Q: What is the starting design, and how does it sit? The target is a bacterial CENP-V/GFA domain-containing protein.

Target sequence: MSAAEDQTARRTARCSCGGLTVTARGEPVQVNACSCLACQRMVGSAFSYTAFYSNDAVAIHGDHRSWREPREGGDGRWHERSFCPVCGSTVFVRLEYWPEMTGVSVGGFGDAAFPAPMGFYWTSSRHGWLETSGVEEHQAQ

Starting minibinder: QTYRLTIEGKHPETARVDSVNEYLRAIHQVYIGGKYKGVDRVEVVKYPEDAPDNLAKQAFFYDKNDKLLATITLRRQ

Modelled complex:
């Protein structure tokens, strides 16, 4: 491979204990933050922060368990989180309506320079202290 | 490789694109973007390289009554 081809970004997200990792090649197709209540419950925080890659760009290593949020429990669509069975960290997710994509929990990259969300969704349930200026906002959906 | 991206439905679009990523973003936009209310499920199709009409990928968006609301088509050029 030429040096230019080797400059494709490669990032690895991991759970707290390191037993579950996801390596992502290239830049994410989409980066989202979401404050819907299902996302807040999933991450135990004020919003999710997820980088979406095509399935072909993702390699998953290590044991994981998955839980599929039913359509009634989320934003009206199922989504599936996958987490380390040892330490509990959610590292990747799948969405009903985006079957060719894997969402990677940005916190798993451990990289404060990771690109900002391209869109911030469900801001109607956003915590009042959370500022989202400079990011495209979507009140619901 | 370049492609033709076409969205059929109430808000039709067509564009020349350089990457499958634009097709993947278009799927997200139909679900999230608010122009296509009532989407209940999506079906995706990947076509072989020798498919007629240069078809590469399609996504079909249905409401809860199985009425087709939108189609996204990616064609090789």
């Amino acid at each position: 491979m030429s040096a230019a081809e080797d400059q494709t970004a490669r990032r690895t997200a991991r759970c707290s204990c390191g037993g579950l990792t996801v390596t992502a090649r290239g830049e994410p197709v989409q980066v989202n933050a979401c404050s819907c209540l299902a996302c807040q419950r999933m991450v135990g925080s004020a919003f999710s922060y997820t980088a979406f890659y095509s399935n072909d760009a993702v390699a998953i290593h290590g044991d994981h368990r998955s839980w599929r949020e039913p359509r009634e429990g989320g934003d009206g669509r199922w989504h599936e989180r996958s987490f380390c069975p040892v330490c509990g960290s959610t590292v990747f997710v799948r969405l009903e309506y985006w079957p060719e994509m894997t969402g990677v929990s940005v916190g798993g990259f451990g990289d404060a320079a990771f690109p900002a969300p391209m869109g911030f969704y469900w801001t109607s349930s956003r915590h009042g202290w959370l500022e989202t200026s400079g990011v495209e906002e979507h009140q619901a959906q | 490789q370049t492609y033709r991206l076409t969205i059929e439905g109430k808000h039709p679009e067509t564009a020349r694109v350089d990457s499958v990523n634009e097709y993947l973003r278009a799927i997200h936009q139909v679900y999230i973007g608010g122009k296509y209310k009532g989407v209940d499920r999506v079906e995706v199709v990947k076509y072989p390289e020798d498919a007629p009409d240069n078809l590469a990928k399609q996504a079909f968006f249905y409401d809860k009554n199985d009425k087709l609301l939108a189609t996204i088509t990616l064609r090789r050029q």

A: The binder's first helix lies against the target's Val29, Gln30, Tyr121 and the loop from Tyr97 to Met101. Its neighbouring strands reach that loop and the target's Arg71. All structures and binding effects here are computed, not measured. Each mutant of the binder is compared with the incumbent, the best design so far.

Q: Helix residue Tyr23 grazes the target's Glu100, and loop residue Val39 makes a backbone hydrogen bond to the target's Arg77. Is p.Tyr23Val with p.Val39Ile predicted to be an improvement?

A: No, a large step backward. The mutant cannot be placed reliably on the target, so contacts offer no explanation.

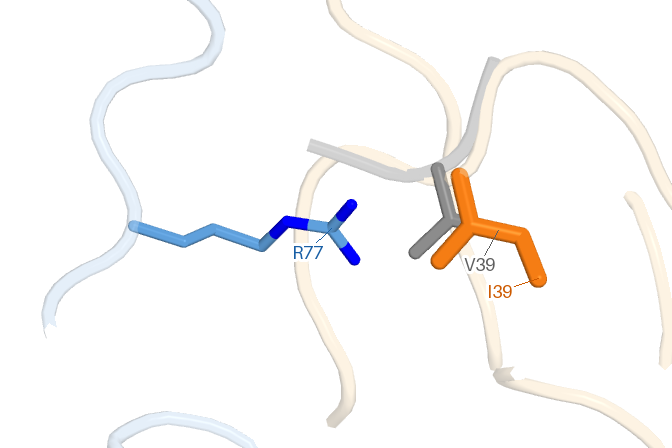
The binder's p.Val39Ile near the target's Arg77, with the old side chain gray, the new one orange and target residues blue. These views use one predicted model apiece and draw its polar contacts as dashes; the text counts only contacts that most of the models share.

Q: Helix residue Arg25 hydrogen-bonds to the target's Val29 backbone, while Arg41, in strand 3, has no lasting contact. Will the target be bound less tightly after p.Arg25Lys and p.Arg41Pro?

A: Yes, far less tightly by prediction, with no dependable pose. Lysine may not reproduce arginine's hydrogen bond, or proline may disrupt the strand.

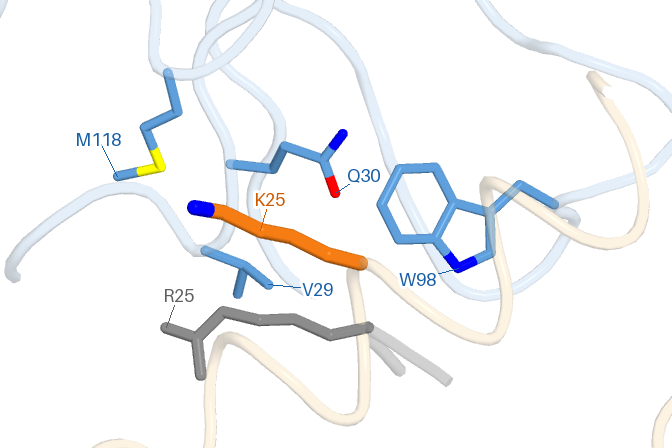
The binder's p.Arg25Lys near the target's Val29, Gln30 and Trp98.

Q: In the helix, Leu24 rests on the target's Val29, Glu100 and Met101, with a backbone hydrogen bond to Trp98. Ile32 meets the target's Tyr121 and Gln141. Should I expect p.Leu24Ile and p.Ile32Tyr to leave binding intact?

A: Expect a large change for the worse, with no settled placement. Isoleucine branches close to the backbone and may fit poorly, or tyrosine may be too bulky.

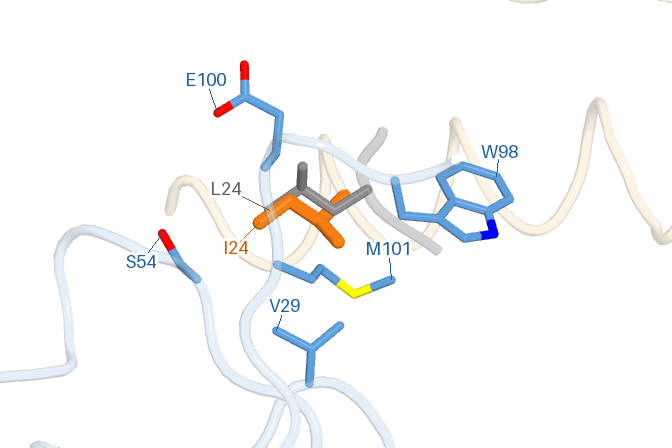
The binder's p.Leu24Ile among the target's Val29, Trp98, Glu100 and Met101.

Q: Helix residue His28 touches the target's Gln30, Trp98 and Tyr121 and hydrogen-bonds to Asn32. Nearby, Tyr31 lies against the target's Arg77 and Tyr97. What happens with p.His28Phe and p.Tyr31Phe?

A: Predicted binding is roughly unchanged, and the starting design stays. Phe28 sits among the target's Tyr97, Trp98 and Tyr121, perhaps offsetting the lost hydrogen bond with aromatic contact. Phe31 keeps tyrosine's partners.

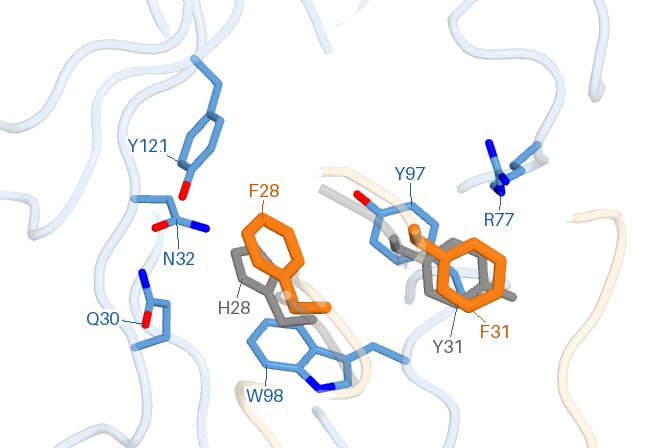
The binder's p.His28Phe and p.Tyr31Phe near the target's Arg77, Tyr97, Trp98 and Tyr121.

Q: Asp40, in strand 3, forms a salt bridge and backbone hydrogen bond with the target's Arg71. What would you expect from p.Asp40Gln with p.Tyr31Ser, which removes the ring beside the target's Arg77 and Tyr97?

A: Expect much stronger binding; this becomes the incumbent. Ser31 still touches the target's Tyr97, hydrogen-bonds to its backbone and gains a backbone hydrogen bond with Arg77. Gln40 trades the target's Arg71 for the Gly76 backbone. The binder's His28 switches its hydrogen bond to the target's Gln30, and Val42 reaches the target's Pro99. Small serine may let the helix settle closer, though credit belongs to the pair.

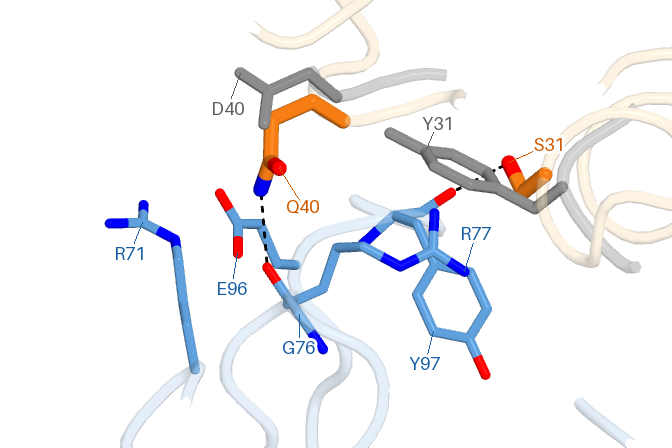
The binder's p.Tyr31Ser and p.Asp40Gln near the target's Arg71, Gly76, Arg77 and Tyr97.

Q: Helix residues Asn21 and Ile27 touch the target's Val29 and Trp98 respectively, and strand residue Val42 touches its Tyr97 and Pro99. Rank p.Asn21Gly, p.Ile27Val and p.Val42Ile together against the incumbent.

A: The incumbent is predicted to bind far more strongly. Gly21 and Val27 only skim their partners, Ile42 loses the target's Pro99, and the binder's His28 and Gln40 lose their hydrogen bonds. Glycine may destabilize the helix, or the extra bulk at 42 may shift the binder.

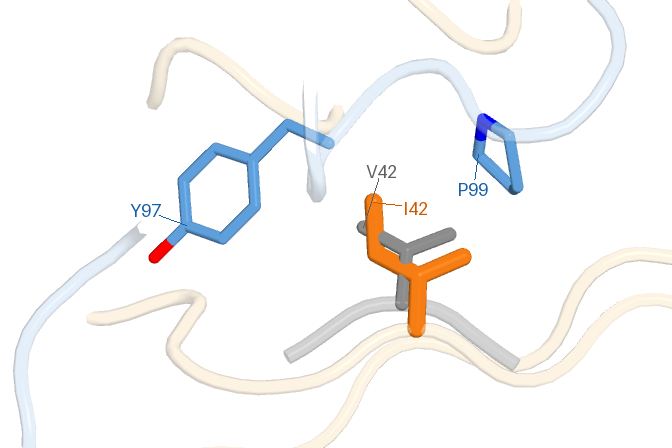
The binder's p.Val42Ile beside the target's Tyr97 and Pro99.

Q: Gln40 bonds to the target's Gly76 backbone, and Lys57, in strand 4, forms a salt bridge with the target's Glu100. Is p.Gln40Arg with p.Lys57Ala a predicted improvement?

A: No, a step backward. Arg40 merely brushes the target's Asp75, Gly76, Arg77 and Glu96, and Ala57 loses contact. Either missing polar interaction could account for it.

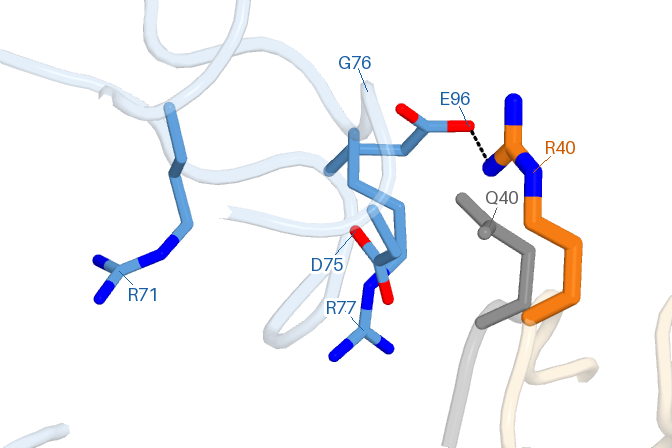
The binder's p.Gln40Arg near the target's Asp75, Gly76, Arg77 and Glu96.

Q: Arg25 holds the target's Val29 backbone, and Ile32 now touches the target's Gln141. Will binding be less tight after p.Arg25Tyr and p.Ile32Val?

A: Yes, much less tight in the model. Val32 keeps that contact and adds the target's Tyr97. Tyr25 leans on the target's Gln30 without replacing arginine's hydrogen bond, and His28 loses its own bond to that glutamine. Those losses are the likelier cause.

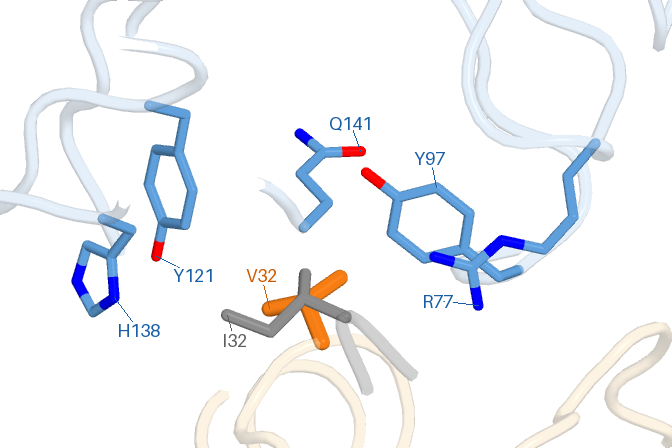
The binder's p.Ile32Val near the target's Tyr97, Tyr121 and Gln141.

Q: Ser31 bonds with the target's Arg77 and Tyr97, and Ile32 meets its Gln141. Should I expect p.Ser31Phe and p.Ile32Thr to change binding?

A: Yes, predicted binding is far worse. Phe31 touches the same partners without serine's hydrogen bonds, which probably explains much of the drop. Thr32 meets the target's Tyr121 and Gln141, and His28 moves its hydrogen bond from the target's Gln30 to Tyr121.

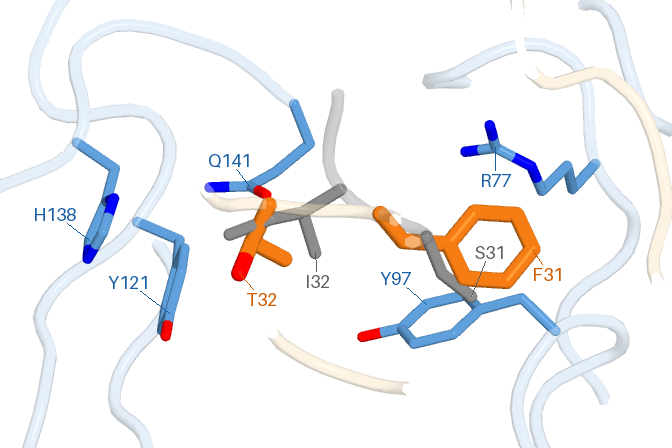
The binder's p.Ser31Phe and p.Ile32Thr near the target's Arg77, Tyr97, Tyr121 and Gln141.

Q: Leu24 sits on the target's Val29, Glu100 and Met101, His28 on its Gln30, Trp98 and Tyr121, and Ile32 on its Gln141. What happens with p.Leu24Phe, p.His28Phe and p.Ile32Val?

A: Predicted binding improves, and all three are carried forward. Phe24 keeps leucine's contacts and adds the target's Ser54. Phe28 gives up a hydrogen bond but gains the target's Tyr97, to which Val32 also shifts. The rings plausibly fill this largely nonpolar surface better, although no substitution is isolated.

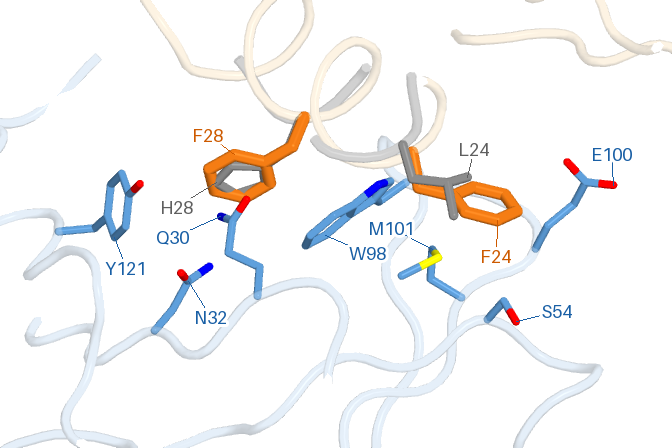
The binder's p.Leu24Phe and p.His28Phe near the target's Gln30, Ser54, Trp98, Met101 and Tyr121.

Q: Phe24 lies among the target's Val29, Ser54, Glu100 and Met101, and Gln40 bonds to its Gly76. What would you expect from p.Phe24Tyr and p.Gln40Trp?

A: Expect far weaker binding. No trustworthy pose emerges, so it is unclear whether the added hydroxyl or the bulky tryptophan is responsible.

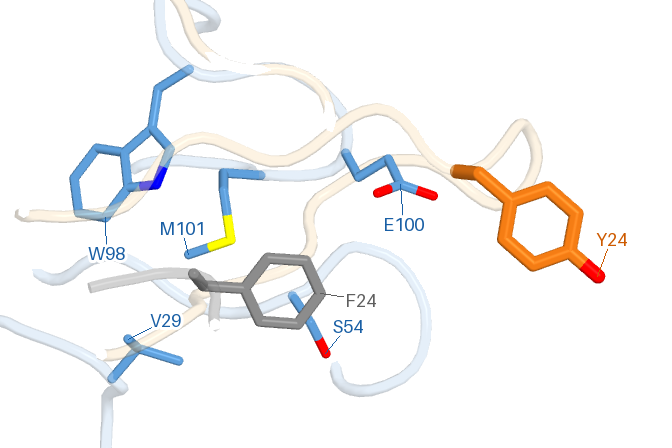
The binder's p.Phe24Tyr, overlaid on the earlier design's pose, near the target's Val29, Ser54 and Met101.

Q: Phe28 touches the target's Gln30, Tyr97, Trp98 and Tyr121. Rank p.Phe28Tyr, combined with that same p.Phe24Tyr, against the incumbent.

A: They look equivalent in the prediction, so the incumbent stays. Both rings keep their contacts, and Tyr28 adds a hydrogen bond to the target's Asn32 without evident benefit. Tolerance of Tyr24 here points to Trp40 as the previous mutant's problem.

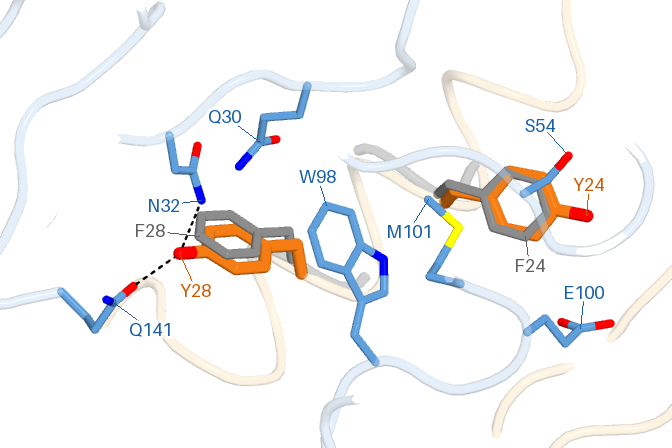
The binder's p.Phe24Tyr and p.Phe28Tyr near the target's Gln30, Asn32, Ser54 and Trp98.

Q: Loop residue Asp18 makes no stable contact, and Ile27 rests on the target's Trp98. Is p.Asp18Met with p.Ile27Phe predicted to be an improvement?

A: No, a step backward. Met18 stays clear, while Phe27 touches the target's Trp98 and Pro99. However, Phe28 loses the target's Tyr97 and Gln40 loses its hydrogen bond, suggesting that the larger ring nudges the binder out of position.

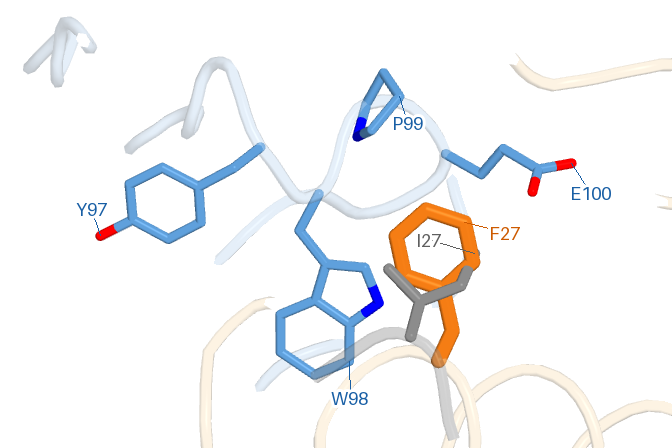
The binder's p.Ile27Phe beside the target's Trp98 and Pro99.

Q: Ile27 is again on the target's Trp98, and loop residue Glu49 has no regular partner. Will binding be less tight after p.Ile27Val and p.Glu49Asp?

A: No, it is predicted to be tighter, and this becomes the incumbent. Val27 keeps its contact, Asp49 stays off the interface, and the binder's Tyr23 now lies against the target's Glu100 and hydrogen-bonds to it. The smaller valine may allow that approach. This also suggests that the earlier Val27 mutant suffered from Gly21 or Ile42.

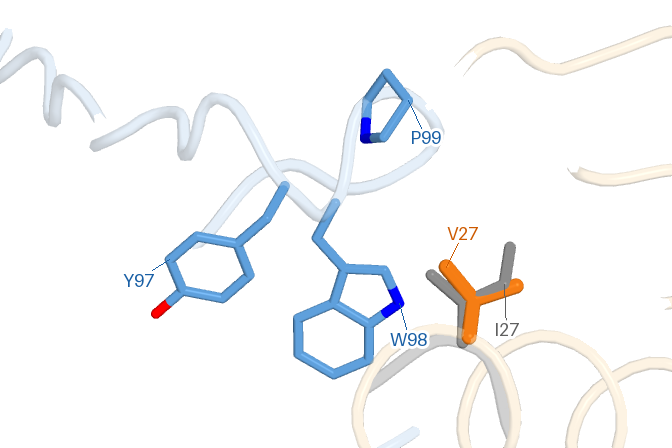
The binder's p.Ile27Val near the target's Tyr97, Trp98 and Pro99.

Q: Arg25 and Gln40 hydrogen-bond to the target's backbone at Val29 and Gly76 respectively. Should I expect p.Arg25Glu and p.Gln40Phe to leave binding intact?

A: Expect it to become far worse, with no credible pose. Neither new side chain can donate a hydrogen bond to a backbone carbonyl, a plausible cause.

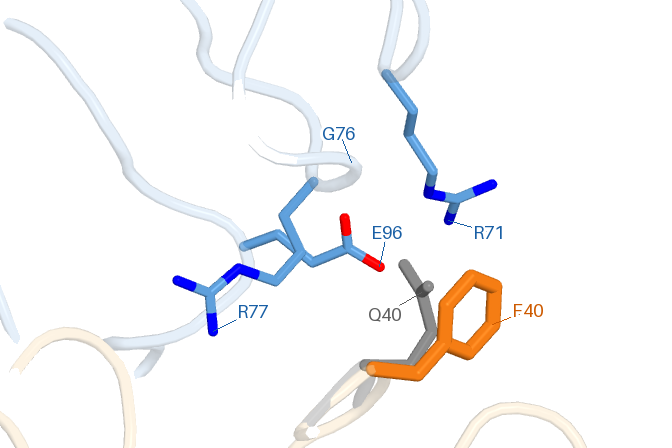
The binder's p.Gln40Phe, overlaid on the earlier design's pose, near the target's Arg71, Gly76 and Arg77.

Q: Phe24 covers the target's Val29 and Met101, strand residue Val44 touches its Pro99 and Glu100, and Lys57 pairs with that glutamate. What happens with p.Phe24Ile, p.Val44Arg and p.Lys57Arg?

A: Predicted binding gets much weaker, and the placement is uncertain. Isoleucine at 24 again accompanies a steep drop, but the arginines could also crowd the target's loop.

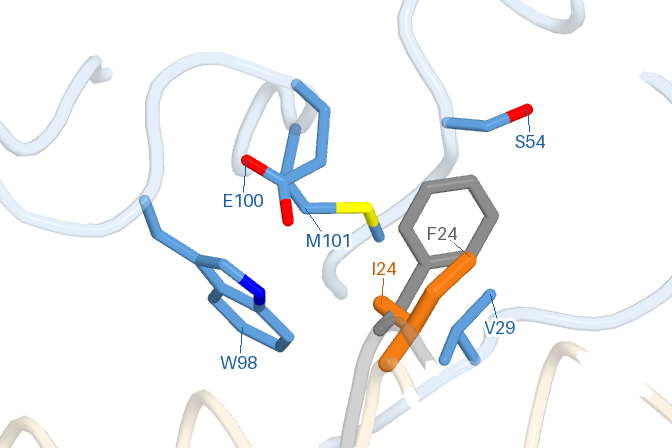
The binder's p.Phe24Ile among the target's Val29, Ser54, Trp98 and Met101.

Q: Phe28 sits against the target's Gln30, Tyr97, Trp98 and Tyr121, while its helix neighbour Gln29 only grazes that Tyr121. What would you expect from p.Phe28Met and p.Gln29Asp?

A: Expect much weaker binding. Asp29 makes no lasting contact. Met28 leaves the target's Tyr97 and Tyr121 for Phe52 and Met101, and gains a backbone hydrogen bond to Trp98 as Phe24 loses its own. Tyr23 also loses the target's Glu100. A flexible chain probably positions the helix less well than a ring.

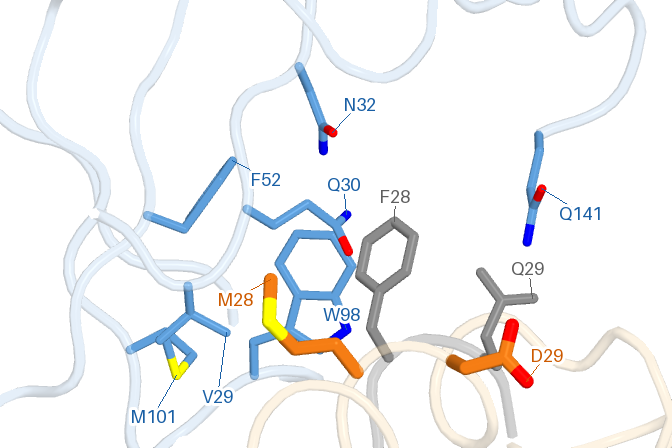
The binder's p.Phe28Met and p.Gln29Asp near the target's Gln30, Phe52, Trp98 and Met101.

Q: Phe28 meets the target's aromatic cluster, Ser31 bonds with its Arg77 and Tyr97, and Gln40 with its Gly76. Rank p.Phe28Val, p.Ser31Glu and p.Gln40Tyr together against the incumbent.

A: The incumbent is predicted to bind far more strongly, and the mutant finds no convincing pose. Losing the ring, enlarging the serine or displacing the glutamine's bond could each contribute.

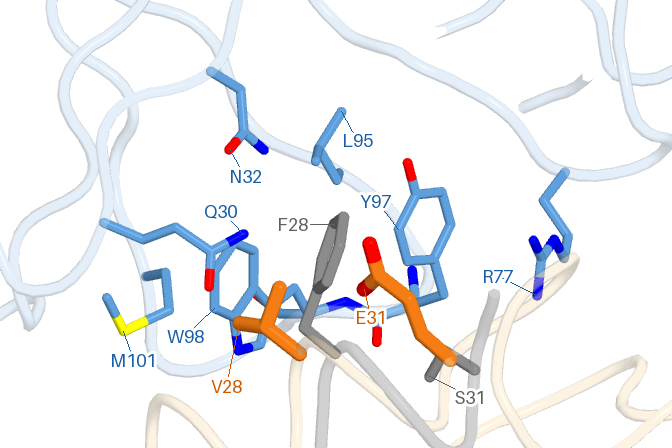
The binder's p.Phe28Val and p.Ser31Glu, overlaid on the earlier design's pose, near the target's Arg77, Tyr97 and Trp98.

Q: Which design is best overall?

A: The one carrying p.Leu24Phe, p.Ile27Val, p.His28Phe, p.Tyr31Ser, p.Ile32Val, p.Asp40Gln and p.Glu49Asp. Its interface is modelled with confidence, and its predicted binding far exceeds the starting design's.

Final sequence: QTYRLTIEGKHPETARVDSVNEYFRAVFQVSVGGKYKGVQRVEVVKYPDDAPDNLAKQAFFYDKNDKLLATITLRRQ

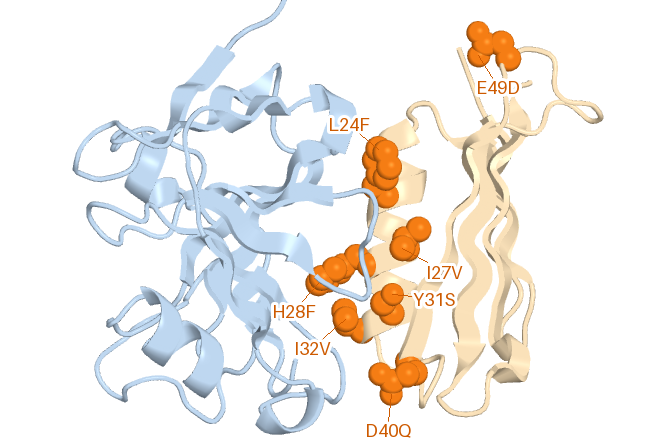
The whole final complex, with the target pale blue, the binder pale orange and side chains that differ from the start as orange spheres.

Q: What does this target want from a binder?

A: The predictions favor a helix fitted closely against the target's Tyr97 to Met101 loop. That means phenylalanine or tyrosine at binder positions 24 and 28, compact valines at 27 and 32, and serine at 31 to reach the target's backbone. Around this core, they favor hydrogen bonds from the binder's Arg25, Gln40 and Tyr23 to the target's Val29, Gly76 and Glu100 respectively. They also favor keeping Lys57's salt bridge and the strand valines at 42 and 44 against the target's Pro99.

They disfavor isoleucine at 24, replacing Arg25, a ring at 27, methionine or valine at 28, large side chains at 31, and arginine or aromatics at 40. Every mutant combines substitutions, so these preferences remain inferences, firmest where a pattern recurs.